Minibinder design against bacterial holo-ACP synthase

Target, holo-ACP synthase: MSKVFGVGVDLVYEKEIAHWLDWSEERLKKTLHSKELEDLRSSKWSAEKLASRIAAKEAFYKASGISFKPNDLGVLSNPKGKPFFCFSEKIKSKMKNKKSHLSISHSLGCSIAFVVIEND

Starting binder: GFNPGKPVSLDEVEEAALEAIRLFDELQEKAASKGGKLSSYDKKELMEVLSKMIKFFEMVSKFIQQGGASQEELKEAMRLFESIRSQLEKLIAQ

A model of the two together, with the target as the first chain:
Amino acid sequence: MSKVFGVGVDLVYEKEIAHWLDWSEERLKKTLHSKELEDLRSSKWSAEKLASRIAAKEAFYKASGISFKPNDLGVLSNPKGKPFFCFSEKIKSKMKNKKSHLSISHSLGCSIAFVVIEND
Amino acid sequence: GFNPGKPVSLDEVEEAALEAIRLFDELQEKAASKGGKLSSYDKKELMEVLSKMIKFFEMVSKFIQQGGASQEELKEAMRLFESIRSQLEKLIAQ
């Protein structure tokens, strides 16, 4: 079994998605994981932060090949600001014995996510 | 290091993707420890390495999906990775 299961990258322009922050909570629930919604209620999100979450979910889809709804997958940050995935039970079972690595960068109005899925 | 005369395995390219993401995380962590952000680096230099990383990750993703790649493709990916590594290590050393 190869050490790397898959890789993915995605880039999202912040301007293209900035208006999503004006959506109703009911509409946002279809796109954001419940833990991301909790974060949104407790703090302002920038278009940059939203773009980073979208890019990360797309990169994960490319790396994993797992079919999921956008709200089955969350992107959170630890206290040091390092991003990580939060999986619904559906995705968690498919990620058994796998490890995800996520890195997010911002530049020139773009958010870019890099994902590596490792077998182990 | 990369040896252009030696055959390249897909495993080596995959390990390079893990190293690239680790180095990029290290750069971000160092920028944060200095009270700065990645935006505090030269934007041209940062965009150059990000463009190379995007291309590299797209190549590796394609190789995995296809179940392999030619020696020419694998060597091209490794040359790109070595360029990425060199640029990231330079930025981190500052």
């Amino acid at each position: 079994m190869s050490k790397v299961f898959g890789v993915g990258v995605d880039l999202v322009y912040e301007k293209e998605i900035a208006h999503w922050l004006d959506w109703s909570e009911e509409r946002l629930k279809k796109t954001l994981h419940s833990k991301e919604l909790e974060d949104l209620r407790s703090s302002k999100w920038s278009a940059e932060k939203l773009a980073s979450r979208i890019a990360a979910k797309e990169a994960f889809y490319k790396a994993s090949g797992i079919s999921f709804k956008p709200n089955d997958l969350g992107v959170l940050s630890n206290p040091k600001g390092k991003p990580f995935f939060c999986f619904s039970e559906k995705i968690k079972s498919k990620m058994k014995n796998k490890k995800s690595h996520l890195s997010i960068s911002h530049s020139l109005g773009c958010s870019i996510a890099f994902v590596v899925i490792e077998n182990d | 290091g990369f040896n252009p005369g030696k055959p390249v395995s897909l495993d080596e390219v995959e390990e390079a993707a893990l190293e690239a993401i680790r180095l990029f995380d290290e750069l971000q962590e160092k920028a944060a420890s200095k009270g700065g952000k990645l935006s505090s680096y030269d934007k041209k230099e940062l965009m150059e390495v990000l463009s190379k990383m995007i291309k590299f990750f797209e190549m590796v993703s394609k190789f995995i999906q296809q179940g392999g790649a030619s020696q020419e493709e694998l060597k091209e990916a490794m040359r790109l990775f070595e360029s990425i590594r060199s640029q990231l290590e330079k930025l981190i050393a500052q």

All structures and outcomes here were computed by a structure prediction model, and real binding may differ.

1. The first candidate combined G1N, E15R and I92M, and ranked worse than the starting design. Binder positions 1, in a loop, and 92, in helix 3, stayed clear of the target. In helix 1, Glu15 had grazed the target's Lys3, whereas Arg15 held no lasting contact. A positive charge near that lysine may have been unwelcome, but the contacts explained little. The starting design was kept.

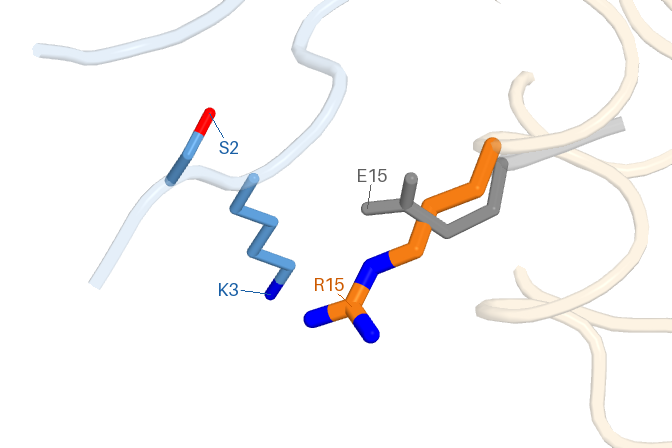
E15R near the target's Ser2 and Lys3, with the old side chain in gray, the new one in orange and target residues in blue. In every panel, a dashed line is a polar contact in that particular model; the text counts only contacts that most of the models share.

2. With L18M, V60K and S61P, the candidate ranked far worse, and the model could not place it reliably. Leu18 had rested against the target's Lys3, Val4, His101 and Val116. In helix 2, Val60 and Ser61 had both touched the target's Val7, and Ser61 had hydrogen-bonded to its backbone. Proline cannot donate that bond and tends to disrupt helices, while lysine put a charge beside a nonpolar residue. Either could have contributed, and all three swaps were dropped.

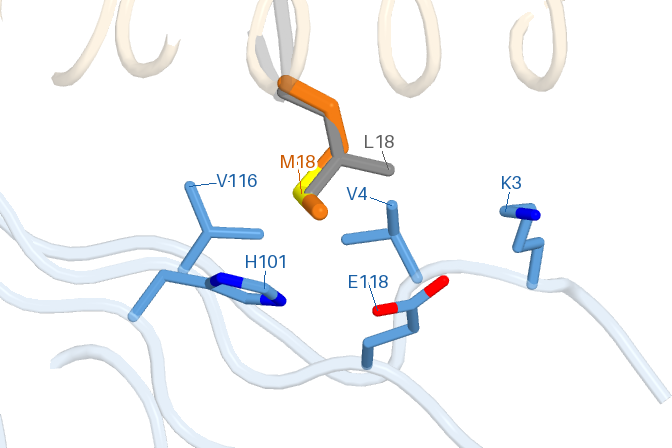
L18M laid onto the earlier pose, with the target's Lys3, Val4, His101, Val116 and Glu118.

3. E14A, M47A and S61N together ranked far better. Asn61 kept a hydrogen bond to the backbone of the target's Val7 and added one to Lys62, plausibly because its amide reached farther than serine's hydroxyl. Ala14 still touched the target's Val4 but gave up Glu14's bond to Ser2, which the binder's Asp11 took over. Met47 had leaned on the target's Leu108, whereas Ala47 only brushed Ser107. No swap could be credited alone, and all three were carried forward in the best design so far.

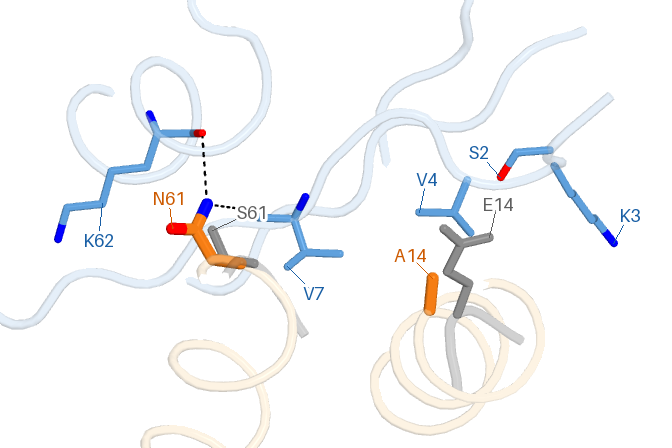
S61N and E14A with the target's Ser2, Lys3, Val4, Val7 and Lys62.

4. The swaps A14Y, F24V and L50Q ranked worse and were discarded. Leu50 in helix 2 had lain against the target's Ser105 and Phe114. Gln50 touched Ile112 and hydrogen-bonded to Ser105, Ser107 and the His106 backbone, but left Phe114. Position 24 shifted its contact from the target's Ser105 to Ser103, and Tyr14 reached Ser2, which lost its bond to the binder's Asp11. The new hydrogen bonds apparently did not repay what was lost.

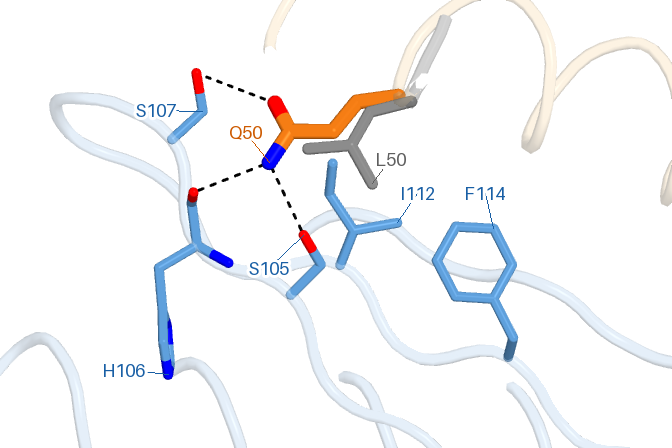
L50Q among the target's Ser105, His106, Ser107, Ile112 and Phe114.

5. A candidate carrying A17V and D25F, both in helix 1, ranked far worse and was not kept. Asp25 had formed a salt bridge with the target's Lys82 and a hydrogen bond with Ser103. Phe25 could form neither, and lay against the target's Ser103, Ile104, Ser105 and Phe114 as the binder shifted position. Val17 touched the target's Val7 more firmly than alanine had. Losing the charged anchor seemed the likelier cause.

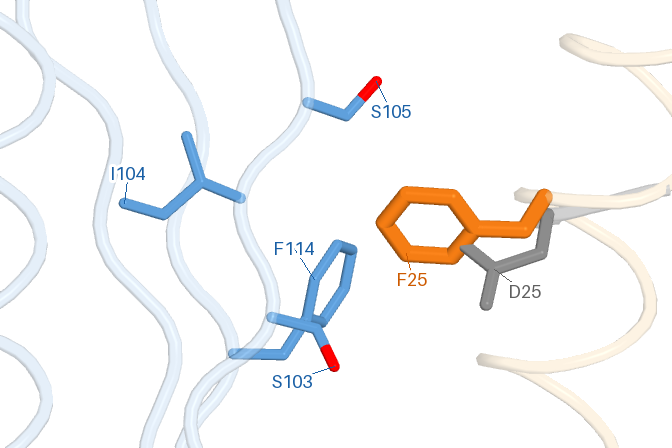
D25F with the target's Ser103, Ile104, Ser105 and Phe114, the old binder laid onto the new pose.

6. E15R, L50F and N61F also ranked far worse, leaving candidate 3 in place. Phe61 touched the target's Val7 and Lys62 but could not make asparagine's hydrogen bonds to their backbone. Phe50 reached the target's Ser105, Ser107 and Ile112 while losing Phe114, and Arg15 traded the contact with Lys3 for glancing ones with Ser2 and Val4. Aromatic bulk seemed a poor substitute for bonds to exposed backbone.

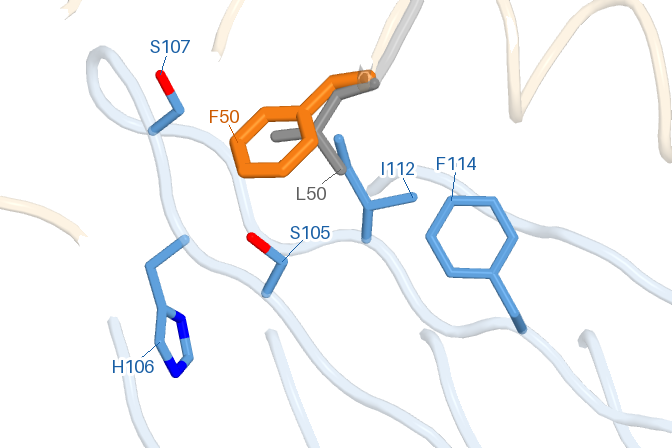
L50F beside the target's Ser105, His106, Ser107, Ile112 and Phe114.

7. Combining E15M, I54S and I64V gave a candidate that ranked worse and was set aside. Ile54 in helix 2 had sat against a hydrophobic patch formed by the target's Val9, Ile112 and Phe114, which the small, polar Ser54 hardly reached. Val64 only skimmed the target's Phe5 and Gly6, where isoleucine had covered Gly6 and Val7. Met15 kept the contact with the target's Lys3, so looser packing along helix 2 was the more plausible explanation.

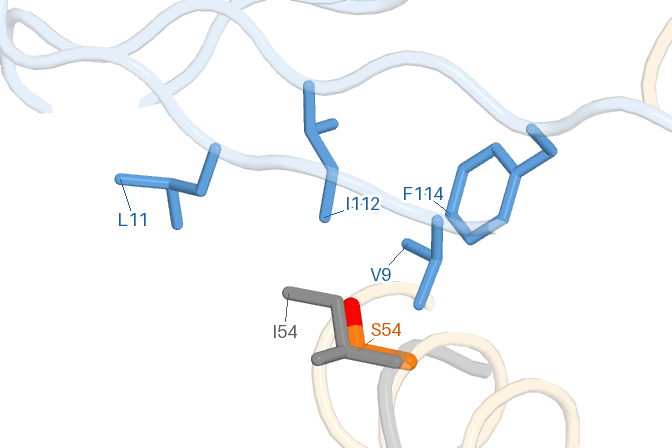
I54S facing the target's Val9, Leu11, Ile112 and Phe114.

8. The candidate with D25Y, V60E and N61W ranked far worse and had no dependable placement on the target. It removed the aspartate that had paired with the target's Lys82 and the asparagine that had bonded to the Val7 and Lys62 backbone. It also put a charge where the binder's Val60 had touched Val7. Any of these could have mattered, and none was retained.

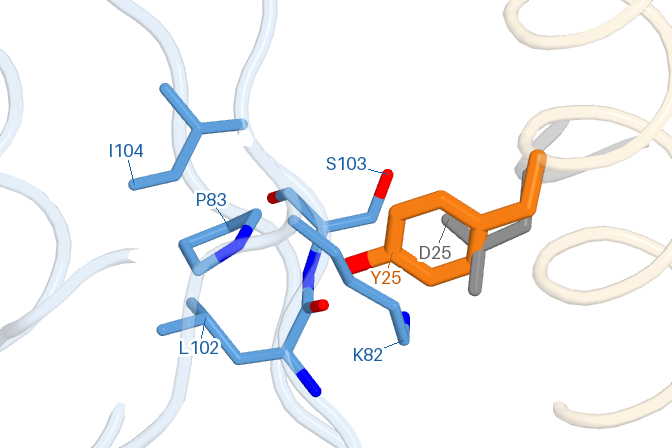
D25Y laid onto the earlier pose, with the target's Lys82, Pro83, Leu102, Ser103 and Ile104.

9. Three helix 1 swaps, E15T, L18V and I21E, ranked far worse and were dropped. Ile21 had nestled against the target's His101, Phe114, Val115 and Val116. Glu21 hydrogen-bonded to Ser103 but kept only Val116 from that group. Val18 touched the target's Glu118 instead of His101 and Val116, and Thr15 lost Lys3. A shorter side chain and a carboxylate probably covered this largely nonpolar strand surface poorly.

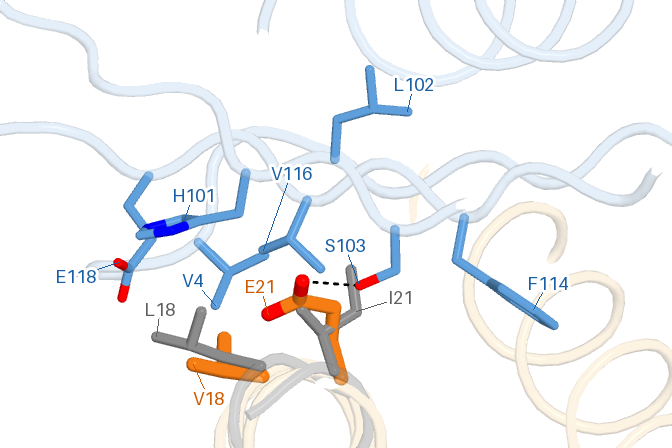
I21E and L18V with the target's Val4, His101, Leu102, Ser103, Phe114, Val116 and Glu118.

10. Pairing D25L with F57R ranked far worse, with no trustworthy position predicted for the binder. Phe57 in helix 2 had spanned the target's Val7, Val9, Phe114 and Val116, a hydrophobic surface ill suited to arginine's charge. Leu25, though similar to aspartate in shape, could not pair with the target's Lys82. The two effects could not be separated, and both swaps were abandoned.

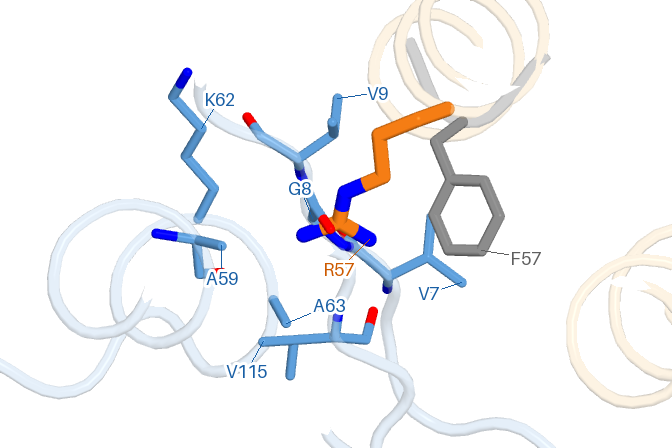
F57R laid onto the earlier pose, with the target's Val7, Gly8, Val9, Ala59, Lys62, Ala63 and Val115.

11. E15Y, A17F and I54R likewise ranked far worse, and the binder's placement was again uncertain. Ala17 had lightly touched the target's Val7 and Val116, where a phenyl ring may not have fitted. Arg54 replaced the isoleucine on the target's Val9, Ile112 and Phe114 with a long, charged side chain, and Tyr15 replaced the glutamate beside Lys3. Candidate 3 remained the best design so far.

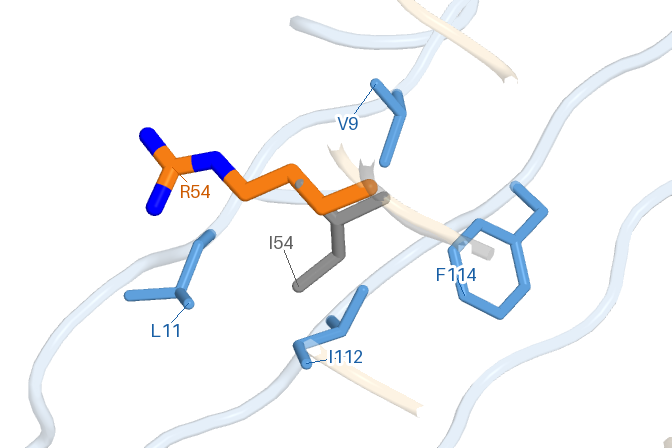
I54R with the target's Val9, Leu11, Ile112 and Phe114.

12. A candidate with E15P and E58D ranked far worse and was not adopted. Asp58 grazed the target's Val9 just as glutamate had. Pro15 lost the target's Lys3 and only brushed Ser2 and Val4, while the binder's Ile21 lost His101. These changes seemed modest for so large a drop, though proline may have distorted helix 1.

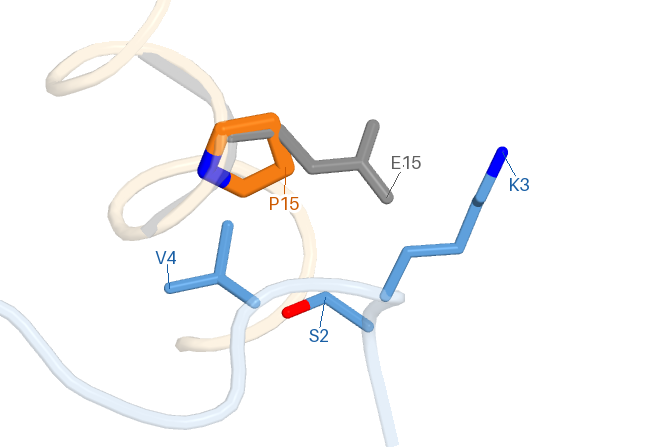
E15P near the target's Ser2, Lys3 and Val4.

13. G1N with I54V ranked better, and both swaps entered the best design so far. Asn1 stayed away from the target, as it had in candidate 1. Val54 kept the target's Val9 and Phe114 and touched Leu11 in place of Ile112. Unlike serine or arginine, valine preserved a branched, nonpolar side chain on this patch, although the contacts did not show why it should outrank isoleucine.

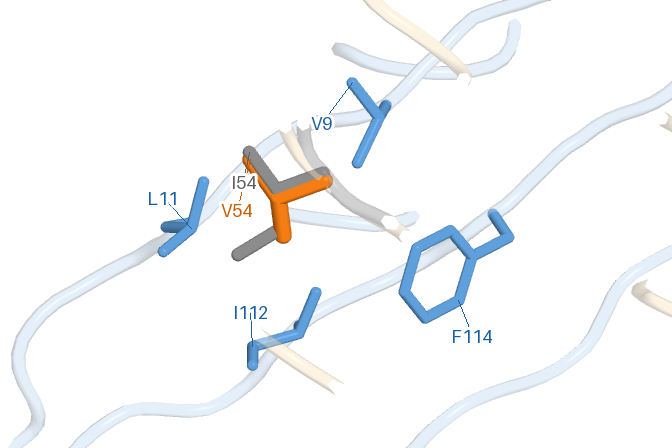
I54V against the target's Val9, Leu11, Ile112 and Phe114.

14. With A14E and D25G, the candidate ranked far worse and was discarded. Glu14 regained its original hydrogen bond to the target's Ser2, and the binder's Asp11 lost its own. Gly25 gave up the target's Lys82 and Ser103 entirely, and Asn61 lost its bond to the target's Lys62. Glycine added no bulk, suggesting that the missing carboxylate mattered at position 25, though reversing a swap from candidate 3 may also have hurt.

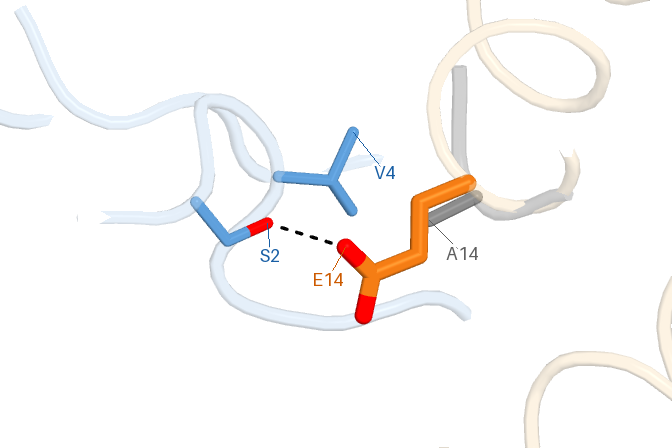
A14E beside the target's Ser2 and Val4.

15. D11N and M53R ranked about the same as the best design so far, and were not carried forward. Asn11 hydrogen-bonded to the target's Ser2 as aspartate had. Arg53 in helix 2 kept methionine's contact with the target's Phe114 and added bonds to Ser103 and Ser105, while the binder's Asp25 lost its bond to Ser103. Arginine was perhaps tolerated here because its stem could lie on the ring while its tip found polar partners.

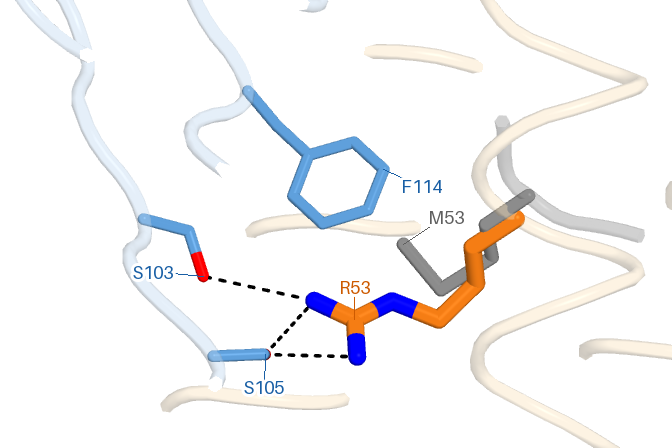
M53R with the target's Ser103, Ser105 and Phe114.

16. The candidate bearing E15N, I21L and Q28H came out roughly level, so candidate 13 stayed. Leu21 preserved isoleucine's contacts and added the target's Ser103, consistent with a preference for aliphatic side chains there. His28 replaced glutamine's bond to Ser103 with bonds to the target's Ser105 and Ile104 backbone. Asn15 only grazed the target's Lys3 and Val4, so a firm contact from that position appeared dispensable.

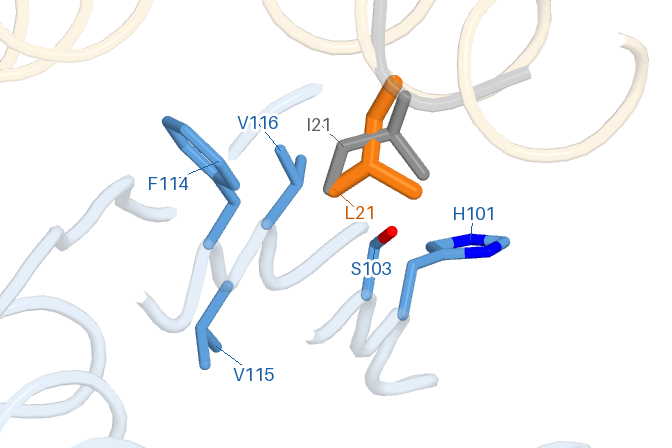
I21L against the target's His101, Ser103, Phe114, Val115 and Val116.

17. F24L, K37G and V60A ranked better, and all three were kept. Leu24 lay against the target's Phe114, whereas phenylalanine had touched Ser105. The binder's Gln28 switched from the target's Ser103 to bonds with Ser105 and the Ile104 backbone. Ala60 touched the target's Val7 only lightly, and loop position 37 stayed off the interface. Leucine's nonpolar fit may have helped, but its effect was not isolated.

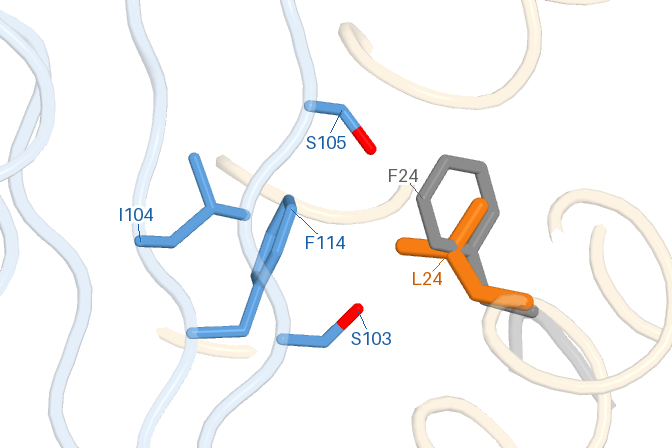
F24L with the target's Ser103, Ile104, Ser105 and Phe114.

Candidate 17 was the best overall. It ranked far better than the start, with a confidently predicted interface, and carried G1N, E14A, F24L, K37G, M47A, I54V, V60A and S61N.

Final binder: NFNPGKPVSLDEVAEAALEAIRLLDELQEKAASKGGGLSSYDKKELAEVLSKMVKFFEMANKFIQQGGASQEELKEAMRLFESIRSQLEKLIAQ

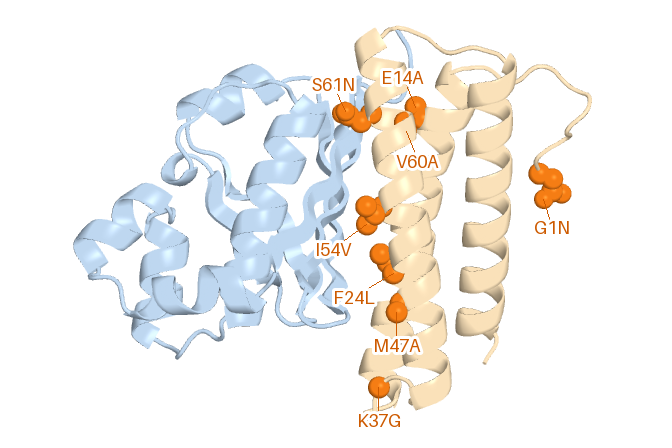
The whole final complex, with the target in pale blue, the binder in pale orange and side chains that differ from the start as orange spheres.

The predictions favored two binder helices covering the target's hydrophobic strand surface around Val7, Val9, Ile112, Phe114 and Val116. Helix 1 supplied aliphatic side chains, with leucine at 18 and 24 and isoleucine or leucine at 21. Helix 2 supplied Leu50, Val54, the aromatic Phe57 and Ile64, with methionine or arginine at 53. Alanine sufficed at 14, 17, 47 and 60.

Around that core, the predictions favored specific polar partners: Asp25 for the target's Lys82 and Ser103, Asn61 for the Val7 and Lys62 backbone, and glutamine or histidine at 28 for Ile104 and Ser105. Every candidate that replaced Asp25 or Asn61 ranked far worse. The predictions also argued against charges at binder positions 21, 54, 57 and 60, serine at 54, aromatic rings at 17, 50 and 61, and proline within either helix. Because swaps always came in groups, these preferences remained inferences, best supported where the same pattern recurred.